# Changes at the interface of a minibinder for a Flavobacterium guanylyltransferase

The target is a probable molybdenum cofactor guanylyltransferase from Flavobacterium.

Target sequence: MNITGYILAGGKSSRMGVEKGLLLLNNIPFIKCIKDALDPICNTIQVITSNLEYKRMGFYTIEDLIKEKGPVGGIYTALSCSKTPYTIIVSVDTPLITTELMEILIKNHIDKSSSITIFGNEQSDNPLIGIYNTDLKIVFKEAIVSNTLQLRKVLKNIKTRRIAIPEGFQYQLQNINTKEEYKIIVNQFTDKNAN

Starting binder: NELEILKRAWEELFEDFREARRDPSISARELLELLRQDYEVALDRYFELGDELSEEEWQEYEEFQNRQMREVWEVFEELRREARRERQ

All structures and binding effects described here are computed rather than measured.

## Leu43 to Phe and Glu62 to Trp

Leu43, in the binder's second helix, rests against the target's Leu23 and Tyr182, while Glu62, in the third, grazes the target's Lys12. Together the changes are expected to weaken the complex greatly. No reliable binding arrangement emerges, and either enlarged side chain could be responsible.

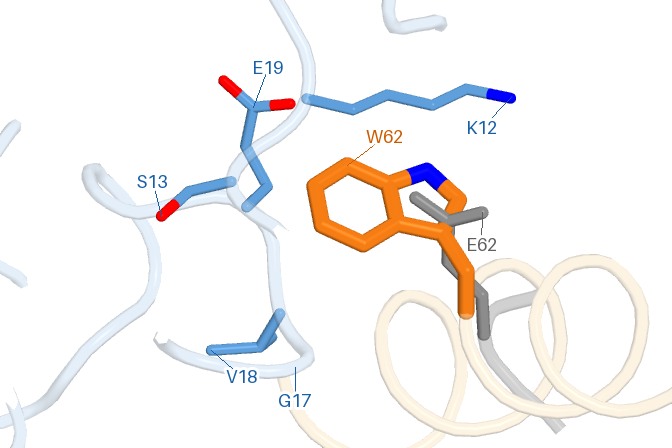
Glu62 to Trp near the target's Lys12 and Glu19, with the old side chain gray, the new one orange and target residues blue. Dashes in these pictures mark polar contacts in a single prediction; only those that persist from model to model count as bonds in the text.

## Tyr39 to Phe and Val72 to Phe

Tyr39 lies against the target's Leu24 and hydrogen-bonds to its backbone; Val72 only brushes that leucine. According to the prediction, this mutant binds far worse than the current lead, still the starting design. Its placement is uncertain, perhaps because Phe39 lacks the bonding hydroxyl or Phe72 crowds the site.

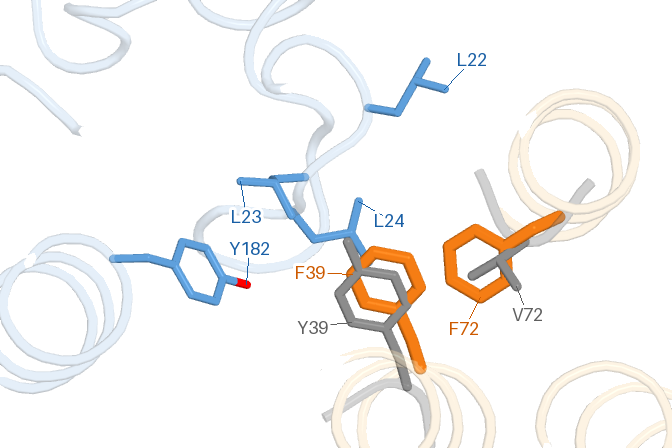
Tyr39 to Phe and Val72 to Phe beside the target's Leu22, Leu23 and Leu24.

## Leu43 to Tyr and Arg70 to Gly

Leu43 meets the target's Leu23 and Tyr182. Arg70, in the third helix, lies along the target's Glu53, Arg56 and Met57, forming a salt bridge with Glu53. This pair is a heavy predicted loss, with no dependable docking. Glycine removes the bridge and tends to destabilize helices, though the ring at 43 may also contribute.

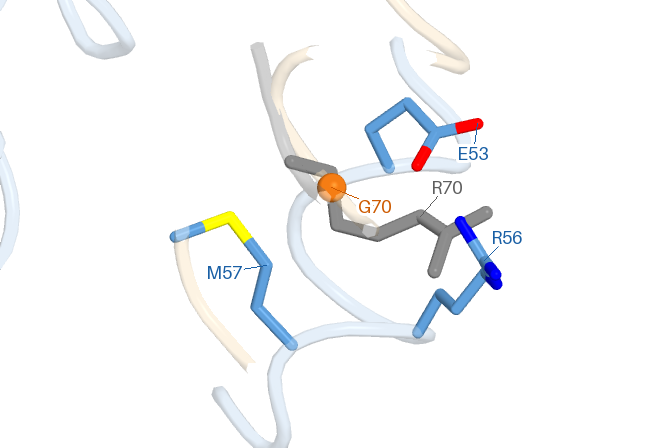
Arg70 to Gly opposite the target's Glu53, Arg56 and Met57.

## Tyr46 to Ala, Phe47 to Trp and Glu62 to Ala

Tyr46 contacts the target's Gly17 and Val18, Phe47 its Lys179, and Glu62, lightly, its Lys12. The mutant should bind about as avidly as the current lead and is not kept. Both alanines make little or no contact, while Trp47 spreads over the target's Val18, Lys179, Tyr182 and Lys183 and bonds to its Met16 backbone. Gains and losses may cancel.

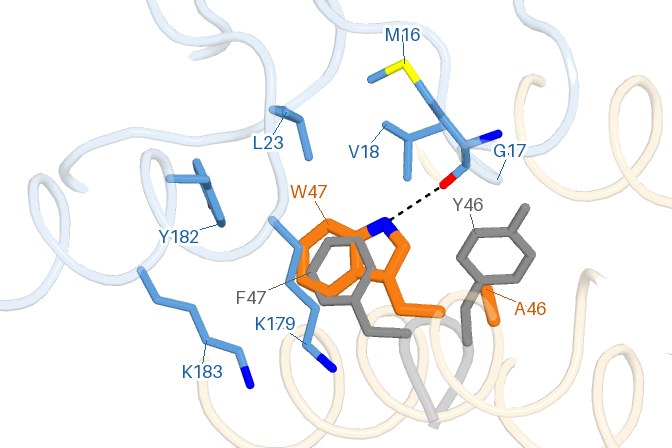
Phe47 to Trp and Tyr46 to Ala among the target's Gly17, Val18, Lys179 and Tyr182.

## Arg36 to Glu and Glu40 to Leu

In the second helix, Arg36 leans on the target's Asn27 and Glu40 skims its Val186. These changes are expected to leave the complex about as strong, so neither is retained. Glu36 bonds to the Asn27 backbone and Leu40 covers the target's Tyr182 and Val186, but the binder's Leu43 loses Tyr182, possibly offsetting the gain.

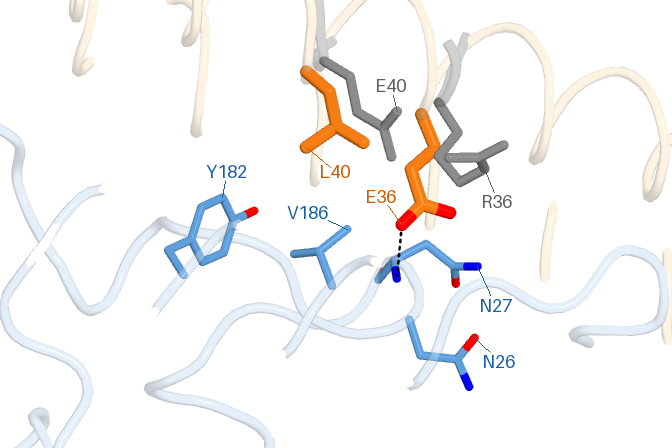
Arg36 to Glu and Glu40 to Leu near the target's Asn27, Tyr182 and Val186.

## Phe47 to Trp and Asn66 to Ser

Phe47 touches the target's Lys179, and Asn66, in the third helix, its Leu22. The prediction has this mutant binding better, and it becomes the current lead. Trp47 lies against the target's Lys179, Tyr182 and Lys183, while Ser66 hydrogen-bonds to its Asn51. A broad indole plausibly suits the tyrosine ring and lysine stems, although the two changes share the credit.

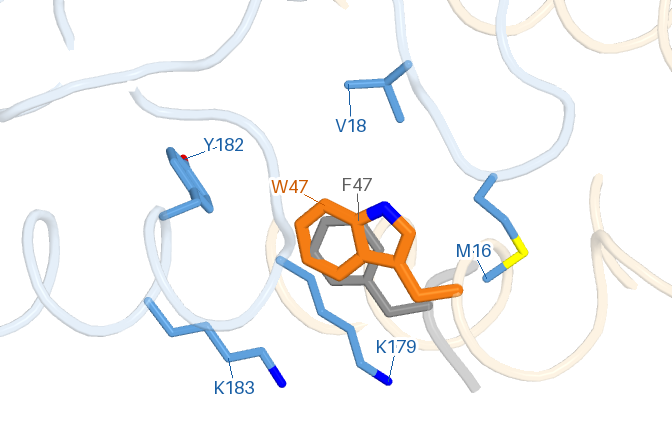
Phe47 to Trp by the target's Lys179, Tyr182 and Lys183.

## Glu40 to Leu and Tyr46 to His

Glu40 grazes the target's Val186; Tyr46 now contacts its Met16 and Gly17 and bonds to its Arg15 backbone. The pair is neutral for predicted binding and is set aside. Leu40 hardly reaches the target's Tyr182, and His46 bonds to the Met16 and Gly17 backbone, apparently standing in for tyrosine along this loop.

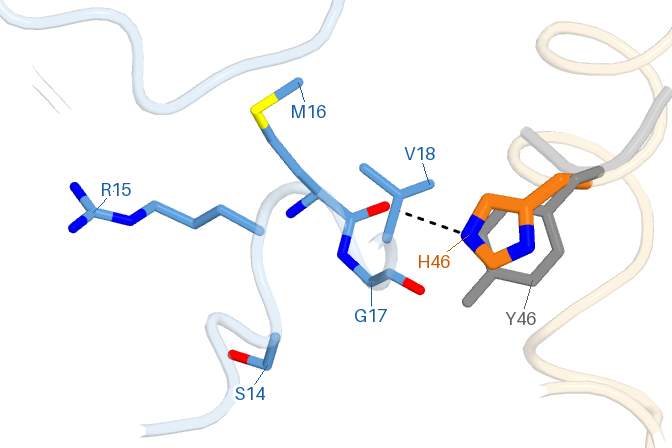
Tyr46 to His along the target's loop from Ser14 to Val18.

## Arg36 to Phe and Met69 to Trp

Arg36 brushes the target's Asn27 and Thr190, whereas Met69, in the third helix, nestles against its Val18, Leu22 and Leu23. The mutant should bind far less avidly than the current lead. It finds no convincing position; rigid tryptophan may not fit where flexible methionine does, though Phe36 cannot be excluded.

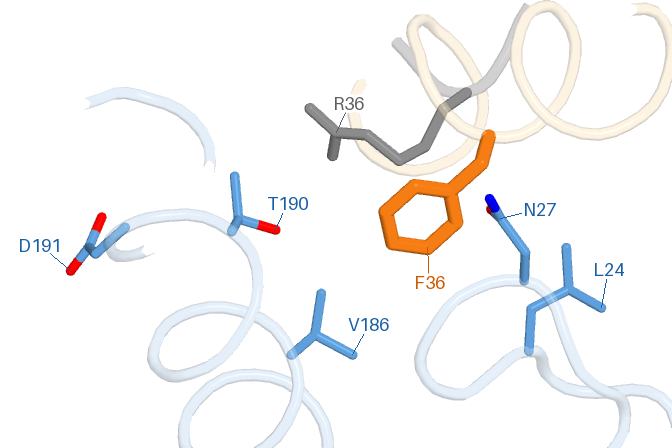
Arg36 to Phe near the target's Asn27 and Thr190.

## Leu43 to Val, Tyr46 to Lys and Arg70 to Lys

These binder residues contact, respectively, the target's Leu23 and Tyr182, its Arg15 to Gly17 loop, and its helix around Glu53. The changes are expected to weaken the complex severely, and the docking is unresolved. Preserving hydrophobicity at 43 and charge at 70 does not suffice in this combination.

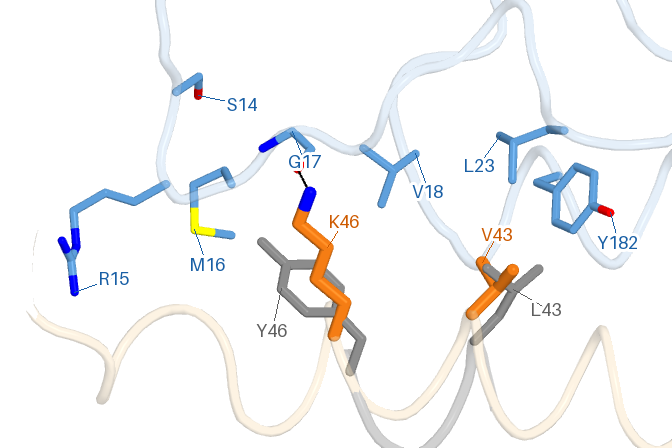
Tyr46 to Lys and Leu43 to Val near the target's Gly17, Leu23 and Tyr182.

## Arg36 to Val, Leu43 to Ile and Ser54 to Asn

Leu43 touches the target's Leu23 and Tyr182. Arg36 is marginal, as is Ser54, a binder loop residue near the target's Arg15. According to the prediction, binding is far worse. Val36 stays marginal, Asn54 makes no lasting contact, and Ile43 keeps Leu23 but loses Tyr182. Every mutant replacing Leu43 fares badly, suggesting that its shape matters, though these modest contact shifts hardly explain so large a loss.

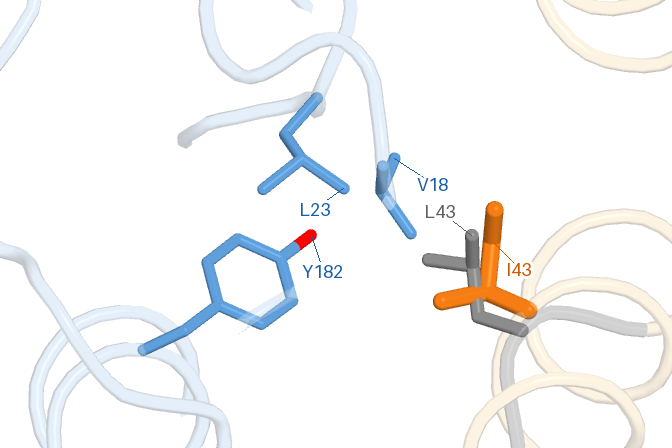
Leu43 to Ile beside the target's Val18, Leu23 and Tyr182.

## Leu32 to Gln and Trp73 to Leu

Leu32 skims the target's Asn27, while Trp73, in the third helix, covers its Ile28, Pro29, Lys32 and Met57. This pair is a predicted setback. Gln32 remains peripheral; Leu73 keeps Pro29 and Met57 but trades Ile28 and Lys32 for the target's Leu22 and Leu24. The wider ring probably spans this surface better.

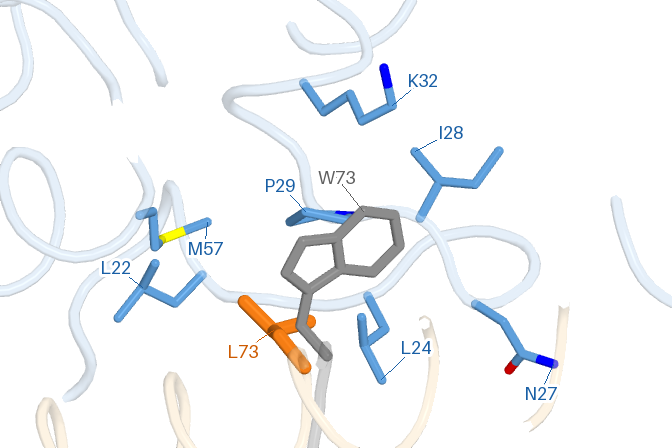
Trp73 to Leu near the target's Pro29, Lys32 and Met57.

## Tyr46 to His and Arg70 to Glu

Tyr46 lines the target's Gly17 loop, and Arg70 pairs with its Glu53. The mutant should bind much less avidly than the current lead, and no trustworthy complex emerges. Since His46 is tolerated earlier, the likelier cause is Glu70, which would face Glu53 with a like charge.

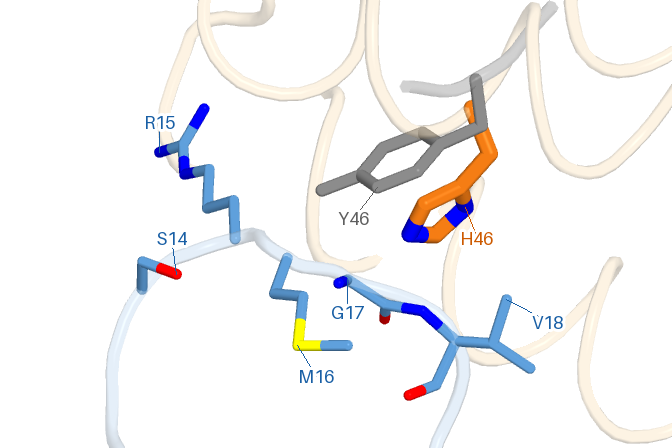
Tyr46 to His beside the target's Arg15, Met16 and Gly17.

## Arg36 to Gln and Arg70 to Leu

Arg36 sits at the rim near the target's Asn27; Arg70 bridges to its Glu53. The changes are expected to weaken the complex greatly. Gln36 gains a hydrogen bond to Asn27, but Leu70 scarcely reaches the target's Glu53 and Met57, and the binder's Ser66 loses its bond to the target's Asn51. Arginine's reach and charge both seem to matter.

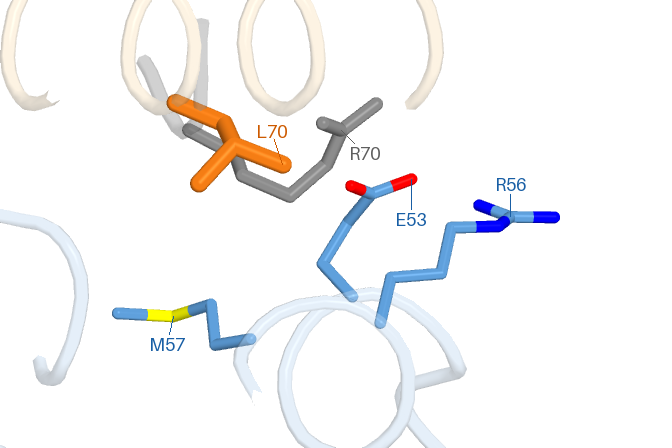
Arg70 to Leu facing the target's Glu53, Arg56 and Met57.

## Glu2 to Val, Glu40 to His and Phe76 to Ile

Glu2, in the first helix, has no persistent target contact. Glu40 grazes the target's Val186, and Phe76, in the third helix, meets its Leu24 and Asn27. This mutant is predicted to bind better and becomes the current lead. Val2 stays out of contact, Ile76 keeps only Asn27, and His40 settles against the target's Tyr182 and Val186. The histidine ring may help, but Leu40 makes similar contacts earlier without benefit, so the cause is uncertain.

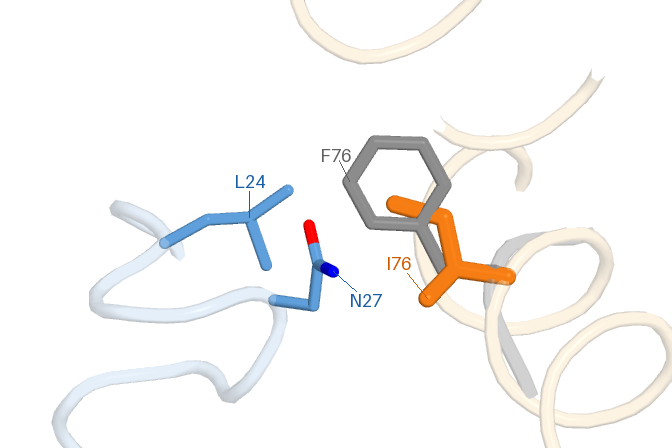
Phe76 to Ile by the target's Leu24 and Asn27.

## Glu74 to Gln and Ile76 to Thr

Glu74 brushes the target's Arg56, and Ile76 rests on its Asn27. The pair counts as a loss for predicted binding. Thr76 retains Asn27, while Gln74 makes no lasting contact. A lost attraction to Arg56 or reduced hydrophobic bulk at 76 could be responsible.

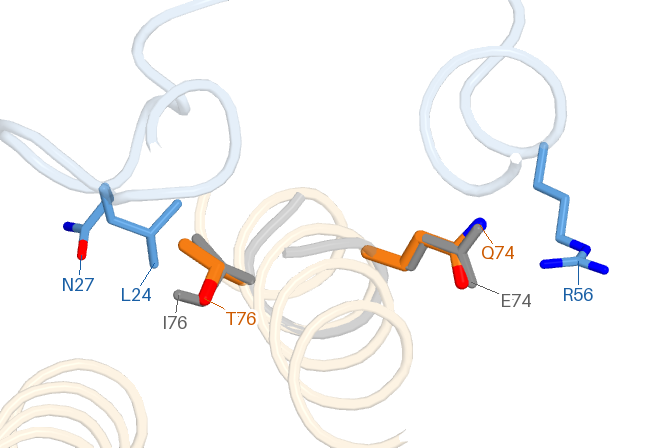
Ile76 to Thr and Glu74 to Gln near the target's Leu24, Asn27 and Arg56.

## Arg29 to Asn, Arg70 to Gln and Ile76 to Arg

Arg29 skims the target's Asn195 and Ile76 meets its Asn27. Arg70 pairs with the target's Glu53, despite the positive Arg56 nearby. The mutant should bind far less avidly than the current lead, and it lacks a credible placement. Every replacement of Arg70 accompanies a large loss, implicating it again, though never in isolation.

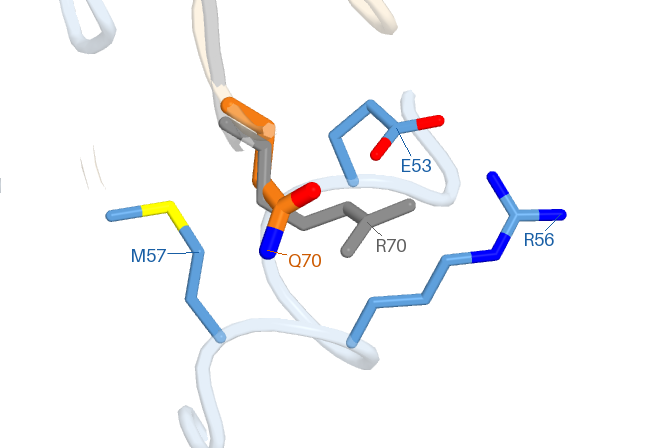
Arg70 to Gln near the target's Glu53, Arg56 and Met57.

## Arg36 to Asn, Ser66 to Gln and Arg67 to Glu

Arg36 grazes the target's Thr190, Ser66 bonds to its Asn51, and Arg67 lies against its Glu53. These changes are expected to weaken the complex. Asn36 is peripheral, and Gln66 keeps the bond while adding contact with the target's Leu22 and Glu53. Glu67, however, largely withdraws from Glu53, which suggests charge repulsion.

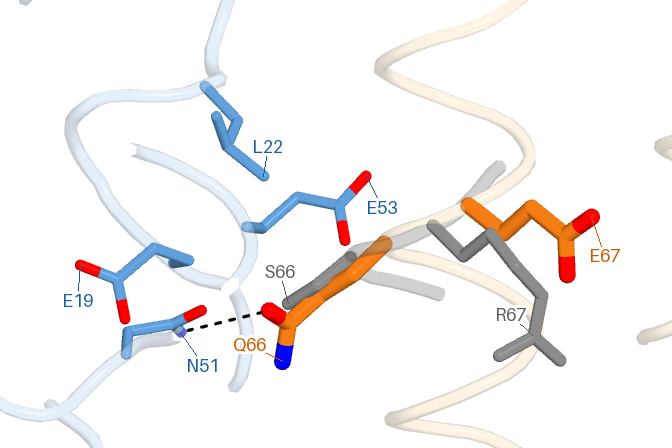
Ser66 to Gln and Arg67 to Glu near the target's Asn51 and Glu53.

## Arg36 to Val and Glu62 to Tyr

Arg36 lightly touches the target's Thr190, and Glu62 sits near the like charge of its Glu19. According to the prediction, this mutant binds better, and it becomes the current lead. Val36 remains marginal. Tyr62 lies across the target's Lys12, Gly17, Val18 and Glu19, hydrogen-bonding to Glu19 and to the backbone of Val18 and Glu19. Exchanging repulsion for packing and hydrogen bonds is the likely benefit.

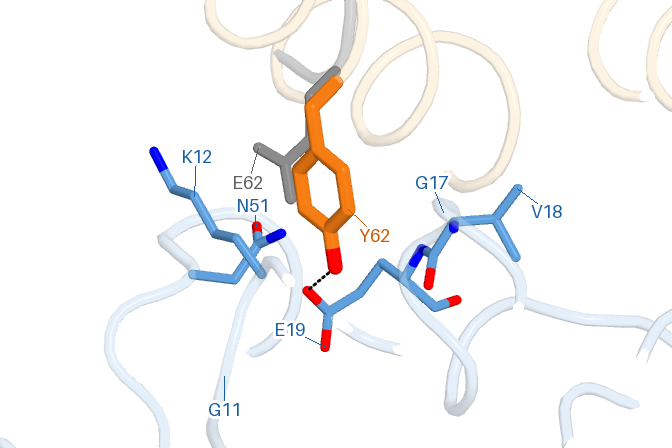
Glu62 to Tyr among the target's Lys12, Gly17, Val18 and Glu19.

## The resulting design and what the predictions favor

This last mutant is the best overall, carrying Val2, Val36, His40, Trp47, Tyr62, Ser66 and Ile76. Its interface is modelled confidently, and its predicted binding is far better than the starting design's.

Final binder: NVLEILKRAWEELFEDFREARRDPSISARELLELLVQDYHVALDRYWELGDELSEEEWQEYYEFQSRQMREVWEVIEELRREARRERQ

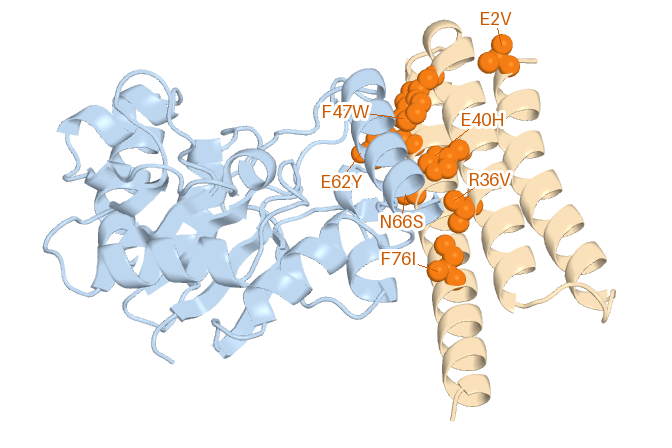
The final complex, with the target pale blue, the binder pale orange and side chains that differ from the start as orange spheres.

The predictions favor an interface carried by the binder's second and third helices, although changes made in groups leave individual roles inferred. The target's Leu22 to Leu24 stretch suits Tyr39, with its backbone-bonding hydroxyl, and the hydrophobic Leu43, Met69 and Ile76. Its helix from Lys179 to Val186 accommodates rings at binder positions 40 and 47 and a salt bridge from Asp44. Its Gly17 loop favors tyrosine at 62, its Asn51 a hydrogen-bonding partner such as Ser66, and its Pro29 and Met57 the broad Trp73. Its Glu53 calls for arginine at 70 and probably at 67.

The same predictions discourage replacing Leu43 or Arg70, even conservatively, and placing acidic side chains opposite the target's Glu19 or Glu53. Mutants that remove the hydroxyl at 39, enlarge 69 or 72, shrink 73 or make 76 polar also fare worse. Binder positions 36 and 46 appear more forgiving.